Interviewer: The target is an ABM domain-containing protein from Aspergillus subgenus Circumdati: MYRSPWIDCMEENRFTMAPIHLIATLRPAAGKEQLLREVLRQTVDRVADIEIGCLTFLLTETRGDDVVVVFKVIERWLNLEALEQHHGRDWLQQMYQTFKDNELLDGTERIEHLTLIAGFVAR

The starting binder is a nanobody: QVQLVESGGGLVQAGGSLRLSCAASGRTFSIQAIAWFRQAPGKEREFVAAVPYGGNTEYADSVKGRFTISRDNAKNTVFLQMNSLKPEDTAVYYCAASDSAMLGSKVRDYDYWGQGTQVTVSS

Modelled complex:
């Protein structure tokens, strides 16, 4: 595999050799847990229906304790272009507007970009 | 891994204009939201304006109609055009960025920060 630093730095080449991994964390405002869950579920459906470049999009939550519910979205994207297309979707921007209009979040969504060290996706 | 460098600050008379720039480098593909904050001596850092990768900008009420935020994604640069400057606009202006596309108005909503650039408005 050729891994020239020039290829990694080239502005015109927006594709990576490996999928992009990230986790989004969303903390619902008090009393908004169910509404936020439904909005996020609808977004899962949109991604599944529209975004062929999305490899993984899992909506999860903490459960079964006294801790405030926290949602985590586990995402894998085919490459940078796929992720950029995702961020440019009008319906995703509408989702963020819905968060603000209905005061659904405590703070903002937190994104963590991850580097894969080891593992597998499916057997 | 993301670096932000502000420039364009200086001394200007009331009623004048100034244009601030924020240049991003490093892992810039992850940056979705960019904002300006400012801090006057003895005060808390306060929100000024924010721009997402695509979509609607947001402004603090105190600067609406006078300040304009914009971004050049190809150059990884964000600008703050400040018109009709007042002595109360005197502050250190900070560029901030987030991996989340959601625009926040709080310091905690942003992951990356520049060193700041001084703006002084004389009467």
């Amino acid at each position: 595999m050729y891994r020239s630093p020039w290829i990694d730095c080239m502005e015109e080449n927006r594709f990576t050799m490996a999928p992009i991994h990230l986790i989004a964390t969303l903390r619902p405002a008090a009393g908004k847990e169910q509404l936020l869950r439904e909005v996020l579920r609808q977004t899962v459906d949109r991604v599944a229906d529209i975004e062929i470049g999305c490899l993984t999009f899992l909506l999860t939550e903490t459960r079964g304790d006294d801790v405030v519910v926290v949602f985590k979205v586990i995402e894998r994207w085919l490459n940078l272009e796929a992720l950029e297309q995702h961020h440019g979707r009008d319906w995703l921007q509408q989702m963020y507007q819905t968060f603000k209009d209905n005061e659904l979040l405590d703070g903002t969504e937190r994104i963590e970009h991850l580097t894969l060290i080891a593992g597998f996706v499916a057997r | 891994q993301v670096q932000l460098v502000e420039s364009g600050g200086g001394l200007v008379q009331a009623g004048g204009s100034l244009r601030l720039s924020c240049a991003a480098s490093g892992r810039t593909f992850s940056i979705q939201a960019i904002a300006w904050f400012r801090q006057a001596p003895g005060k808390e850092r306060e929100f000024v304006a924010a721009v997402p990768y695509g979509g609607n900008t947001e402004y603090a009420d105190s600067v609406k109609g006078r300040f304009t935020i914009s971004r050049d994604n190809a150059k990884n640069t964000v600008f703050l055009q400040m018109n009709s400057l007042k002595p109360e606009d005197t502050a250190v202006y900070y560029c901030a960025a987030s991996d989340s596309a959601m625009l926040g108005s709080k310091v905690r909503d942003y992951d990356y920060w520049g060193q700041g650039t001084q703006v002084t408005v004389s009467s």

Where is the site?

Designer: It spans target helices from L80 to K100, a loop from L105 to E109, and a strand carrying R110, I111 and H113. Numbering is sequential along each chain, including the nanobody. All structures and outcomes here are computed, with no experimental confirmation.

Interviewer: True or false: Q32→Y/G54→E/D109→H in the binder strengthens binding.

Designer: False; predicted binding gets weaker. Originally, binder Q32 hydrogen-bonds to target H87, and binder D109 rests against target T108. The variant cannot be placed reliably, so the cause is unclear. The starting design remains the incumbent, our best so far.

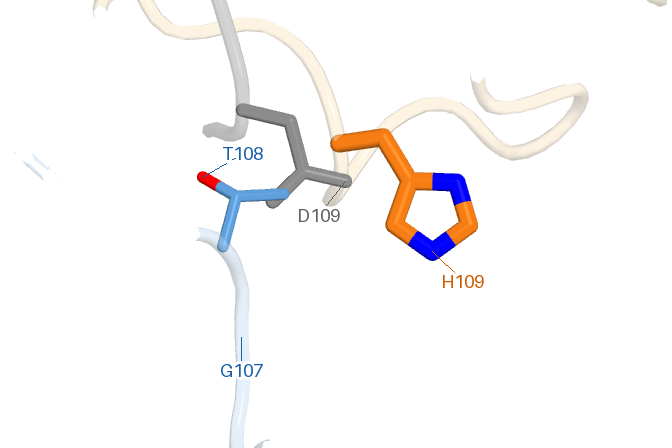
D109→H near target G107 and T108, with the old side chain gray, the new one orange and target residues blue. Only one of the repeated predictions is pictured each time, with dashes for its possible hydrogen bonds; the text goes by what most predictions agree on, which may be fewer bonds.

Interviewer: I need a binder at least as good as the incumbent. Does Y53→F clear that bar?

Designer: Yes, it is predicted to surpass it, and becomes the incumbent. This CDR2 tyrosine has no stable contact, while phenylalanine grazes target E84 in a shifted pose. Losing the hydroxyl may let the ring settle differently, but so light a contact explains little.

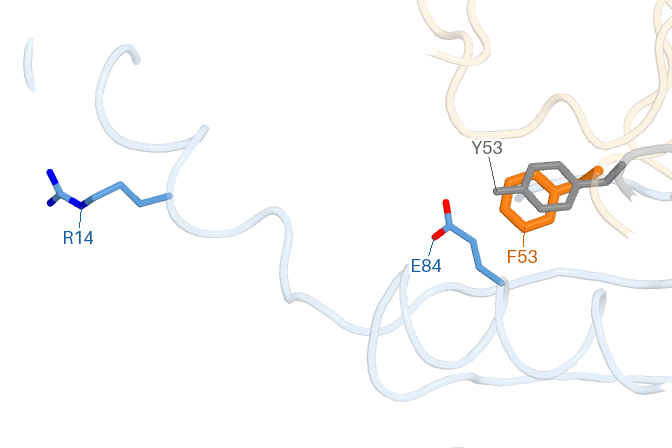
Y53→F with target R14 and E84.

Interviewer: Does S100→L/Y110→H leave binding better or worse?

Designer: Far worse, by prediction. In CDR3, S100 hydrogen-bonds to target E109, while binder Y110 only brushes target R110. Leucine is bulkier and lacks the hydroxyl, which may matter, but the changes come together and the variant's placement is uncertain.

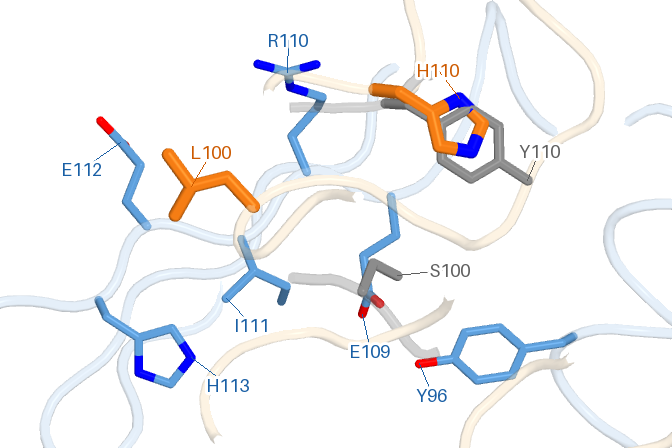
S100→L/Y110→H laid onto the earlier pose, with target Y96 and E109 through H113.

Interviewer: Assume G54→A/D99→N is introduced. Is binding predicted to drop?

Designer: No, it's predicted to rise, and both changes stay. The pose shifts, and the backbone of binder A54 hydrogen-bonds to target Q93, which glycine only grazed. Binder 99 goes from lying against target I111 and H113 to pairing backbone to backbone with I111. Removing a charge beside that hydrophobic residue may help, though neither change is isolated.

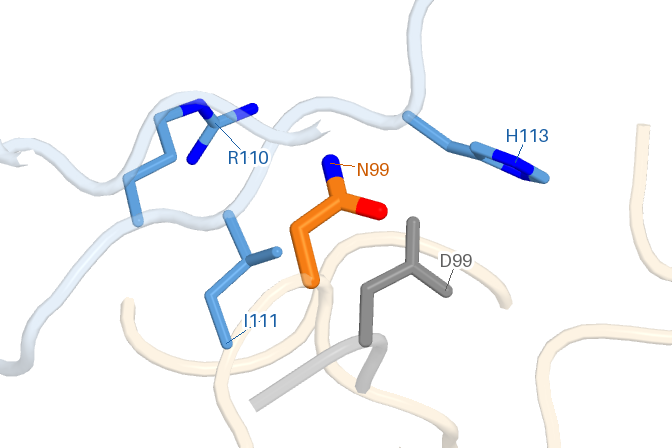
D99→N with target R110, I111 and H113.

Interviewer: True or false: I31→Y/A101→H would cost some binding.

Designer: True, the predicted loss is large. Binder I31 sits against target L83 and H87, and binder A101 against target Y96, its backbone bonding to target E109. Larger rings may crowd these spots, but there is no dependable pose to confirm it.

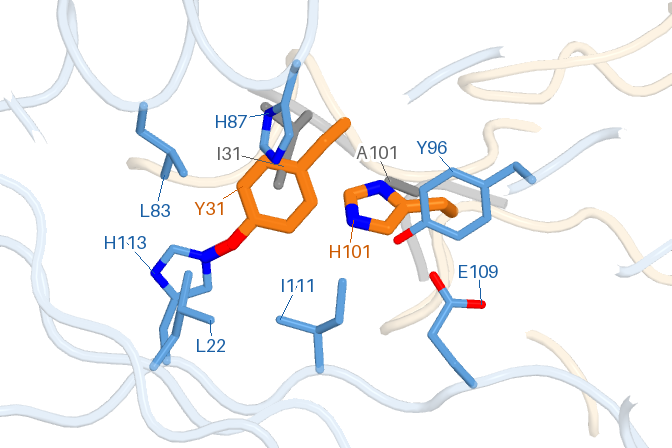
I31→Y/A101→H amid target residues including L83, H87, Y96 and E109.

Interviewer: True or false: T28→L strengthens binding.

Designer: False; computed binding is essentially unchanged, so the incumbent stands. Unlike threonine, this CDR1 leucine reaches target H113, but binder S100 and A101 lose hydrogen bonds to target E109, perhaps cancelling the gain.

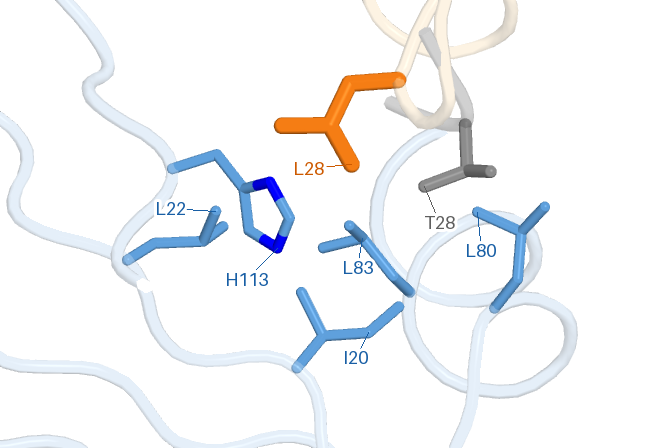
T28→L, the old binder laid onto the new pose, near target I20, L80 and H113.

Interviewer: Does S105→G at least match the incumbent?

Designer: No, it is predicted to fall far short. Neither residue holds a target contact, yet the pose moves and binder N99 loses its backbone pairing with target I111. Glycine's flexibility may unsettle CDR3.

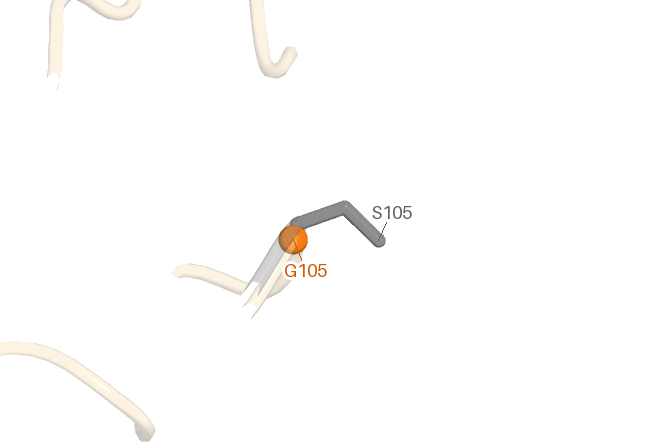
S105→G, with no target residue near enough to draw.

Interviewer: Is binding better or worse with S30→K/S100→H/R108→H?

Designer: Much worse, in the prediction. Binder S30 and S100 hydrogen-bond to target E84 and E109 respectively, while binder R108 skims target G107. Bulky replacements may not fit where the serines sit, but this trial yields no trustworthy pose.

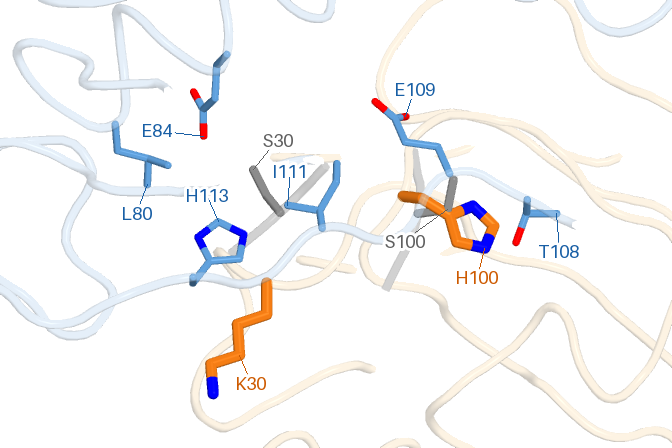
S30→K/S100→H near target E84, E109 and I111.

Interviewer: Suppose T28→L/P52→A goes in. Is binding predicted to drop?

Designer: No, it's predicted to rise, and the pair is kept. Binder L28 now meets target I20 and H113, binder A52 grazes target Q93, and binder S30 gains a hydrogen bond to target H87. Since T28→L alone is level, P52→A appears to matter, by itself or with the leucine, perhaps by freeing CDR2 from proline's constraint.

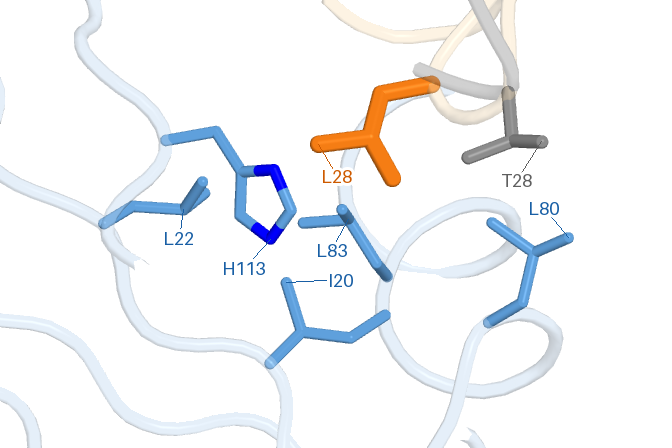
T28→L with target I20, L22, L80, L83 and H113.

Interviewer: True or false: I31→L/Q32→G/V107→P would cost some binding.

Designer: False; it gains predicted binding and becomes the incumbent. Binder 31 gives up target H87 and I111, while binder G32 hardly reaches H87 and P107 holds no contact. The benefit may be indirect: binder F29 replaces L28 against target H113, and binder N56 hydrogen-bonds to target Q93. No single change can be credited.

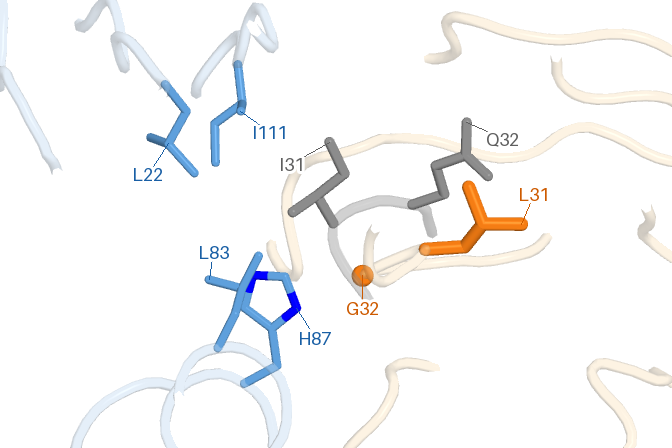
I31→L/Q32→G with target L22, L83, H87 and I111.

Interviewer: True or false: L28→D/S30→T/N99→S strengthens binding.

Designer: False; modelled binding gets much weaker. Binder D28 picks up target H113, but binder F29 and the shorter S99 both lose it. Binder T30 also lacks serine's contacts with target L83 and H87. Those losses plausibly outweigh the gains.

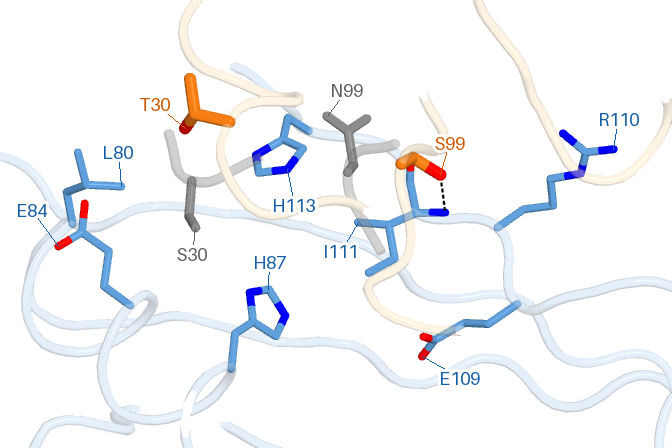
S30→T/N99→S near target H87, I111 and H113.

Interviewer: Does L28→I/S30→F clear the incumbent's bar?

Designer: Yes, it is predicted to match it, without replacing it. Binder F30 loses serine's hold on target L83 and H87, while binder I28 settles against target L80 and H113. New hydrophobic contact may offset the lost hydrogen bond.

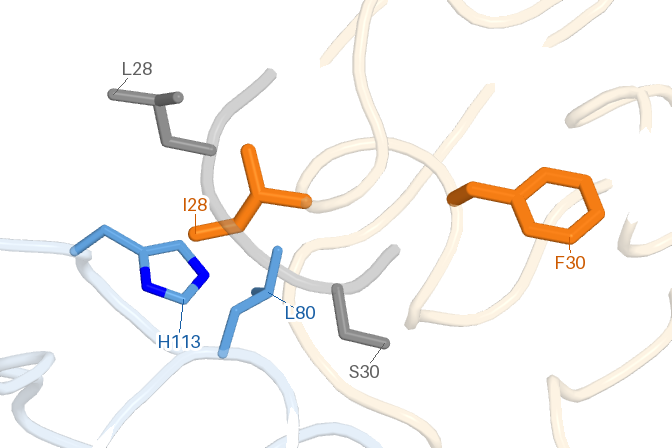
L28→I/S30→F, the old binder laid onto the new pose, with target L80 and H113.

Interviewer: Tell me whether M102→T leaves binding better or worse.

Designer: Far worse, as computed. This CDR3 methionine lies among target Y96, F99, K100, L105 and T108. Threonine keeps only T108 and adds a hydrogen bond to target E109. A short polar side chain apparently cannot fill this largely hydrophobic pocket.

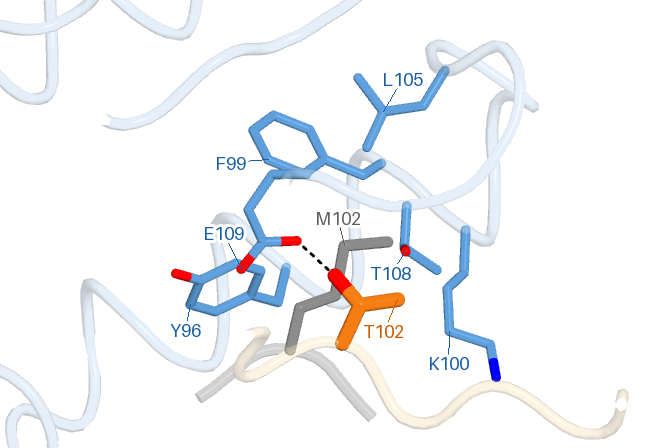
M102→T with target Y96, F99, K100, L105, T108 and E109.

Interviewer: Assume L103→I is introduced. Is binding predicted to drop?

Designer: No, it's predicted to stay level, and leucine remains. Both residues hydrogen-bond to target K100 through their backbone, which probably explains why the swap is tolerated.

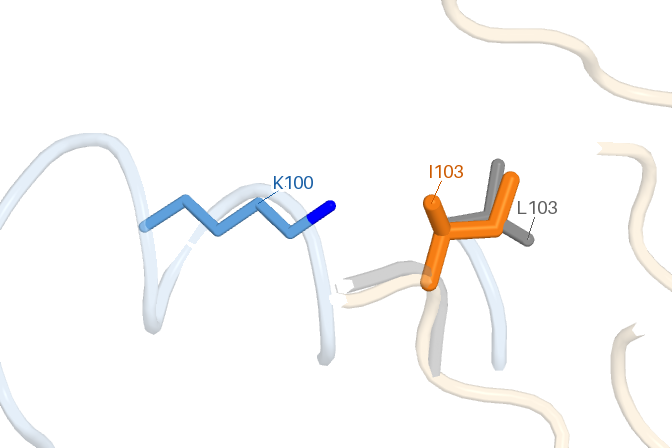
L103→I with target K100.

Interviewer: True or false: F53→R/N99→E would cost some binding.

Designer: True, predicted binding falls. Binder R53 keeps phenylalanine's contacts with target E84 and H87. Binder E99 trades a hydrogen bond to target I111's backbone for one to H113, which binder F29 leaves. Glutamate's side chain cannot donate hydrogen bonds as asparagine's can, but either new charge could be responsible.

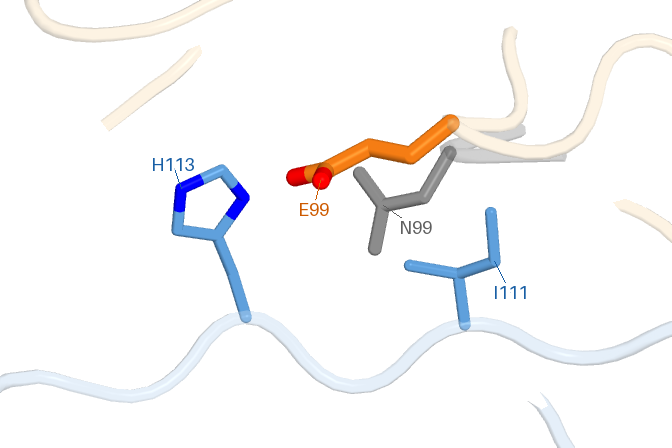
N99→E with target I111 and H113.

Interviewer: True or false: G32→T/A54→G/S100→Y strengthens binding.

Designer: False; it is expected to be far weaker. In the incumbent, G32 skims target H87, A54 rests on target G88, and S100 tucks against target E109 and I111. Tyrosine may be too large there, though without a credible pose the blame stays open.

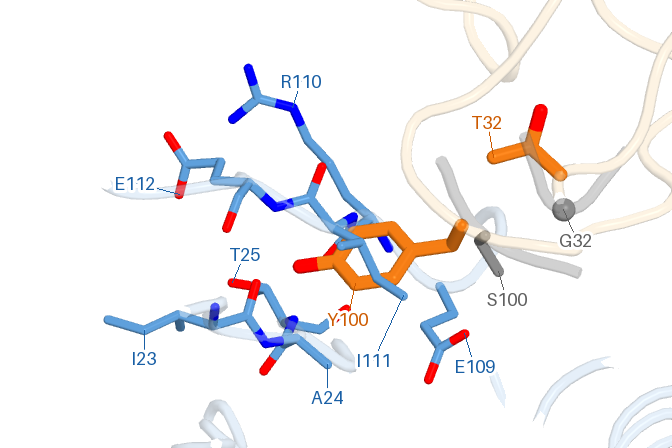
G32→T/S100→Y laid onto the earlier pose, with target I23 through T25 and E109 through E112.

Interviewer: Is L28→F/S100→N/L103→T at least as good as the incumbent?

Designer: No, the prediction puts it far short. Binder F28 takes target H113 from F29, and binder S30 loses its bond to target H87. Binder N100 bonds to target E109's backbone instead of its side chain. An added hydrogen bond from binder T103 to target K100 apparently cannot compensate.

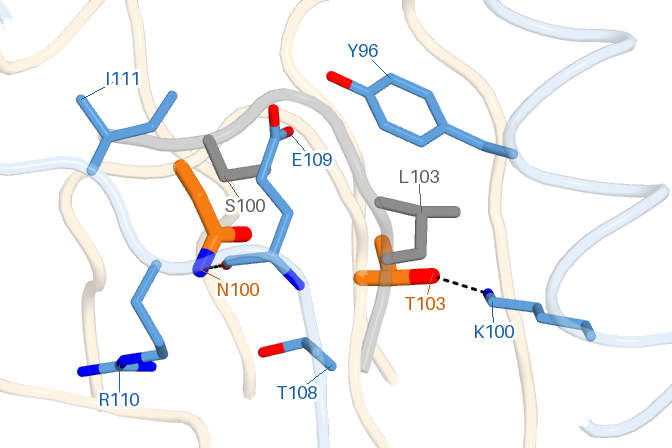
S100→N/L103→T near target K100, E109 and I111.

Interviewer: Which design is best overall?

Designer: The one carrying T28→L/I31→L/Q32→G/P52→A/Y53→F/G54→A/D99→N/V107→P. It is predicted to bind far better than the start, with a confidently modelled interface: QVQLVESGGGLVQAGGSLRLSCAASGRLFSLGAIAWFRQAPGKEREFVAAVAFAGNTEYADSVKGRFTISRDNAKNTVFLQMNSLKPEDTAVYYCAASNSAMLGSKPRDYDYWGQGTQVTVSS

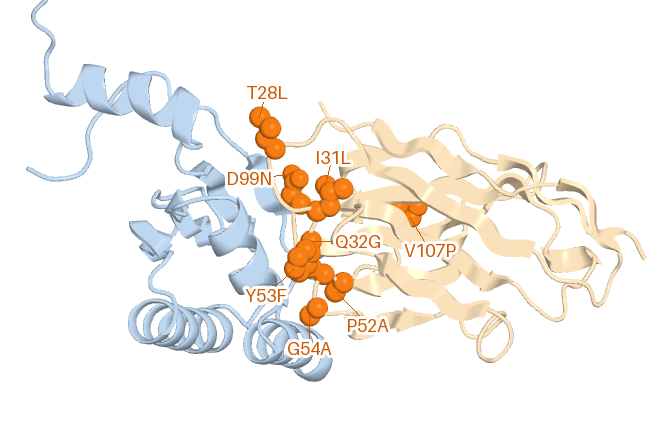
The final complex, target pale blue and binder pale orange, with side chains that differ from the start as orange spheres.

Interviewer: What does this target want from a binder?

Designer: The predictions favor a CDR3 with a long hydrophobic side chain, M102, in the pocket around target Y96, F99 and L105. They also favor neutral N99 against target I111 and H113, and small, polar S100 bonding to target E109. Binder 103 holds target K100 by its backbone and accepts leucine or isoleucine.

Around that core, binder F29 covers target H113, binder S30 and F53 meet target H87, and binder A54 sits on target G88. Binder N56 and D109 hydrogen-bond to target Q93 and T108 respectively, and binder E58 forms a salt bridge with target K100.

In the binder, the predictions most clearly disfavor threonine at 102 and glycine at 105. They also argue against larger residues at 100 or 101 and acidic ones at 99, though that evidence comes only from combined changes.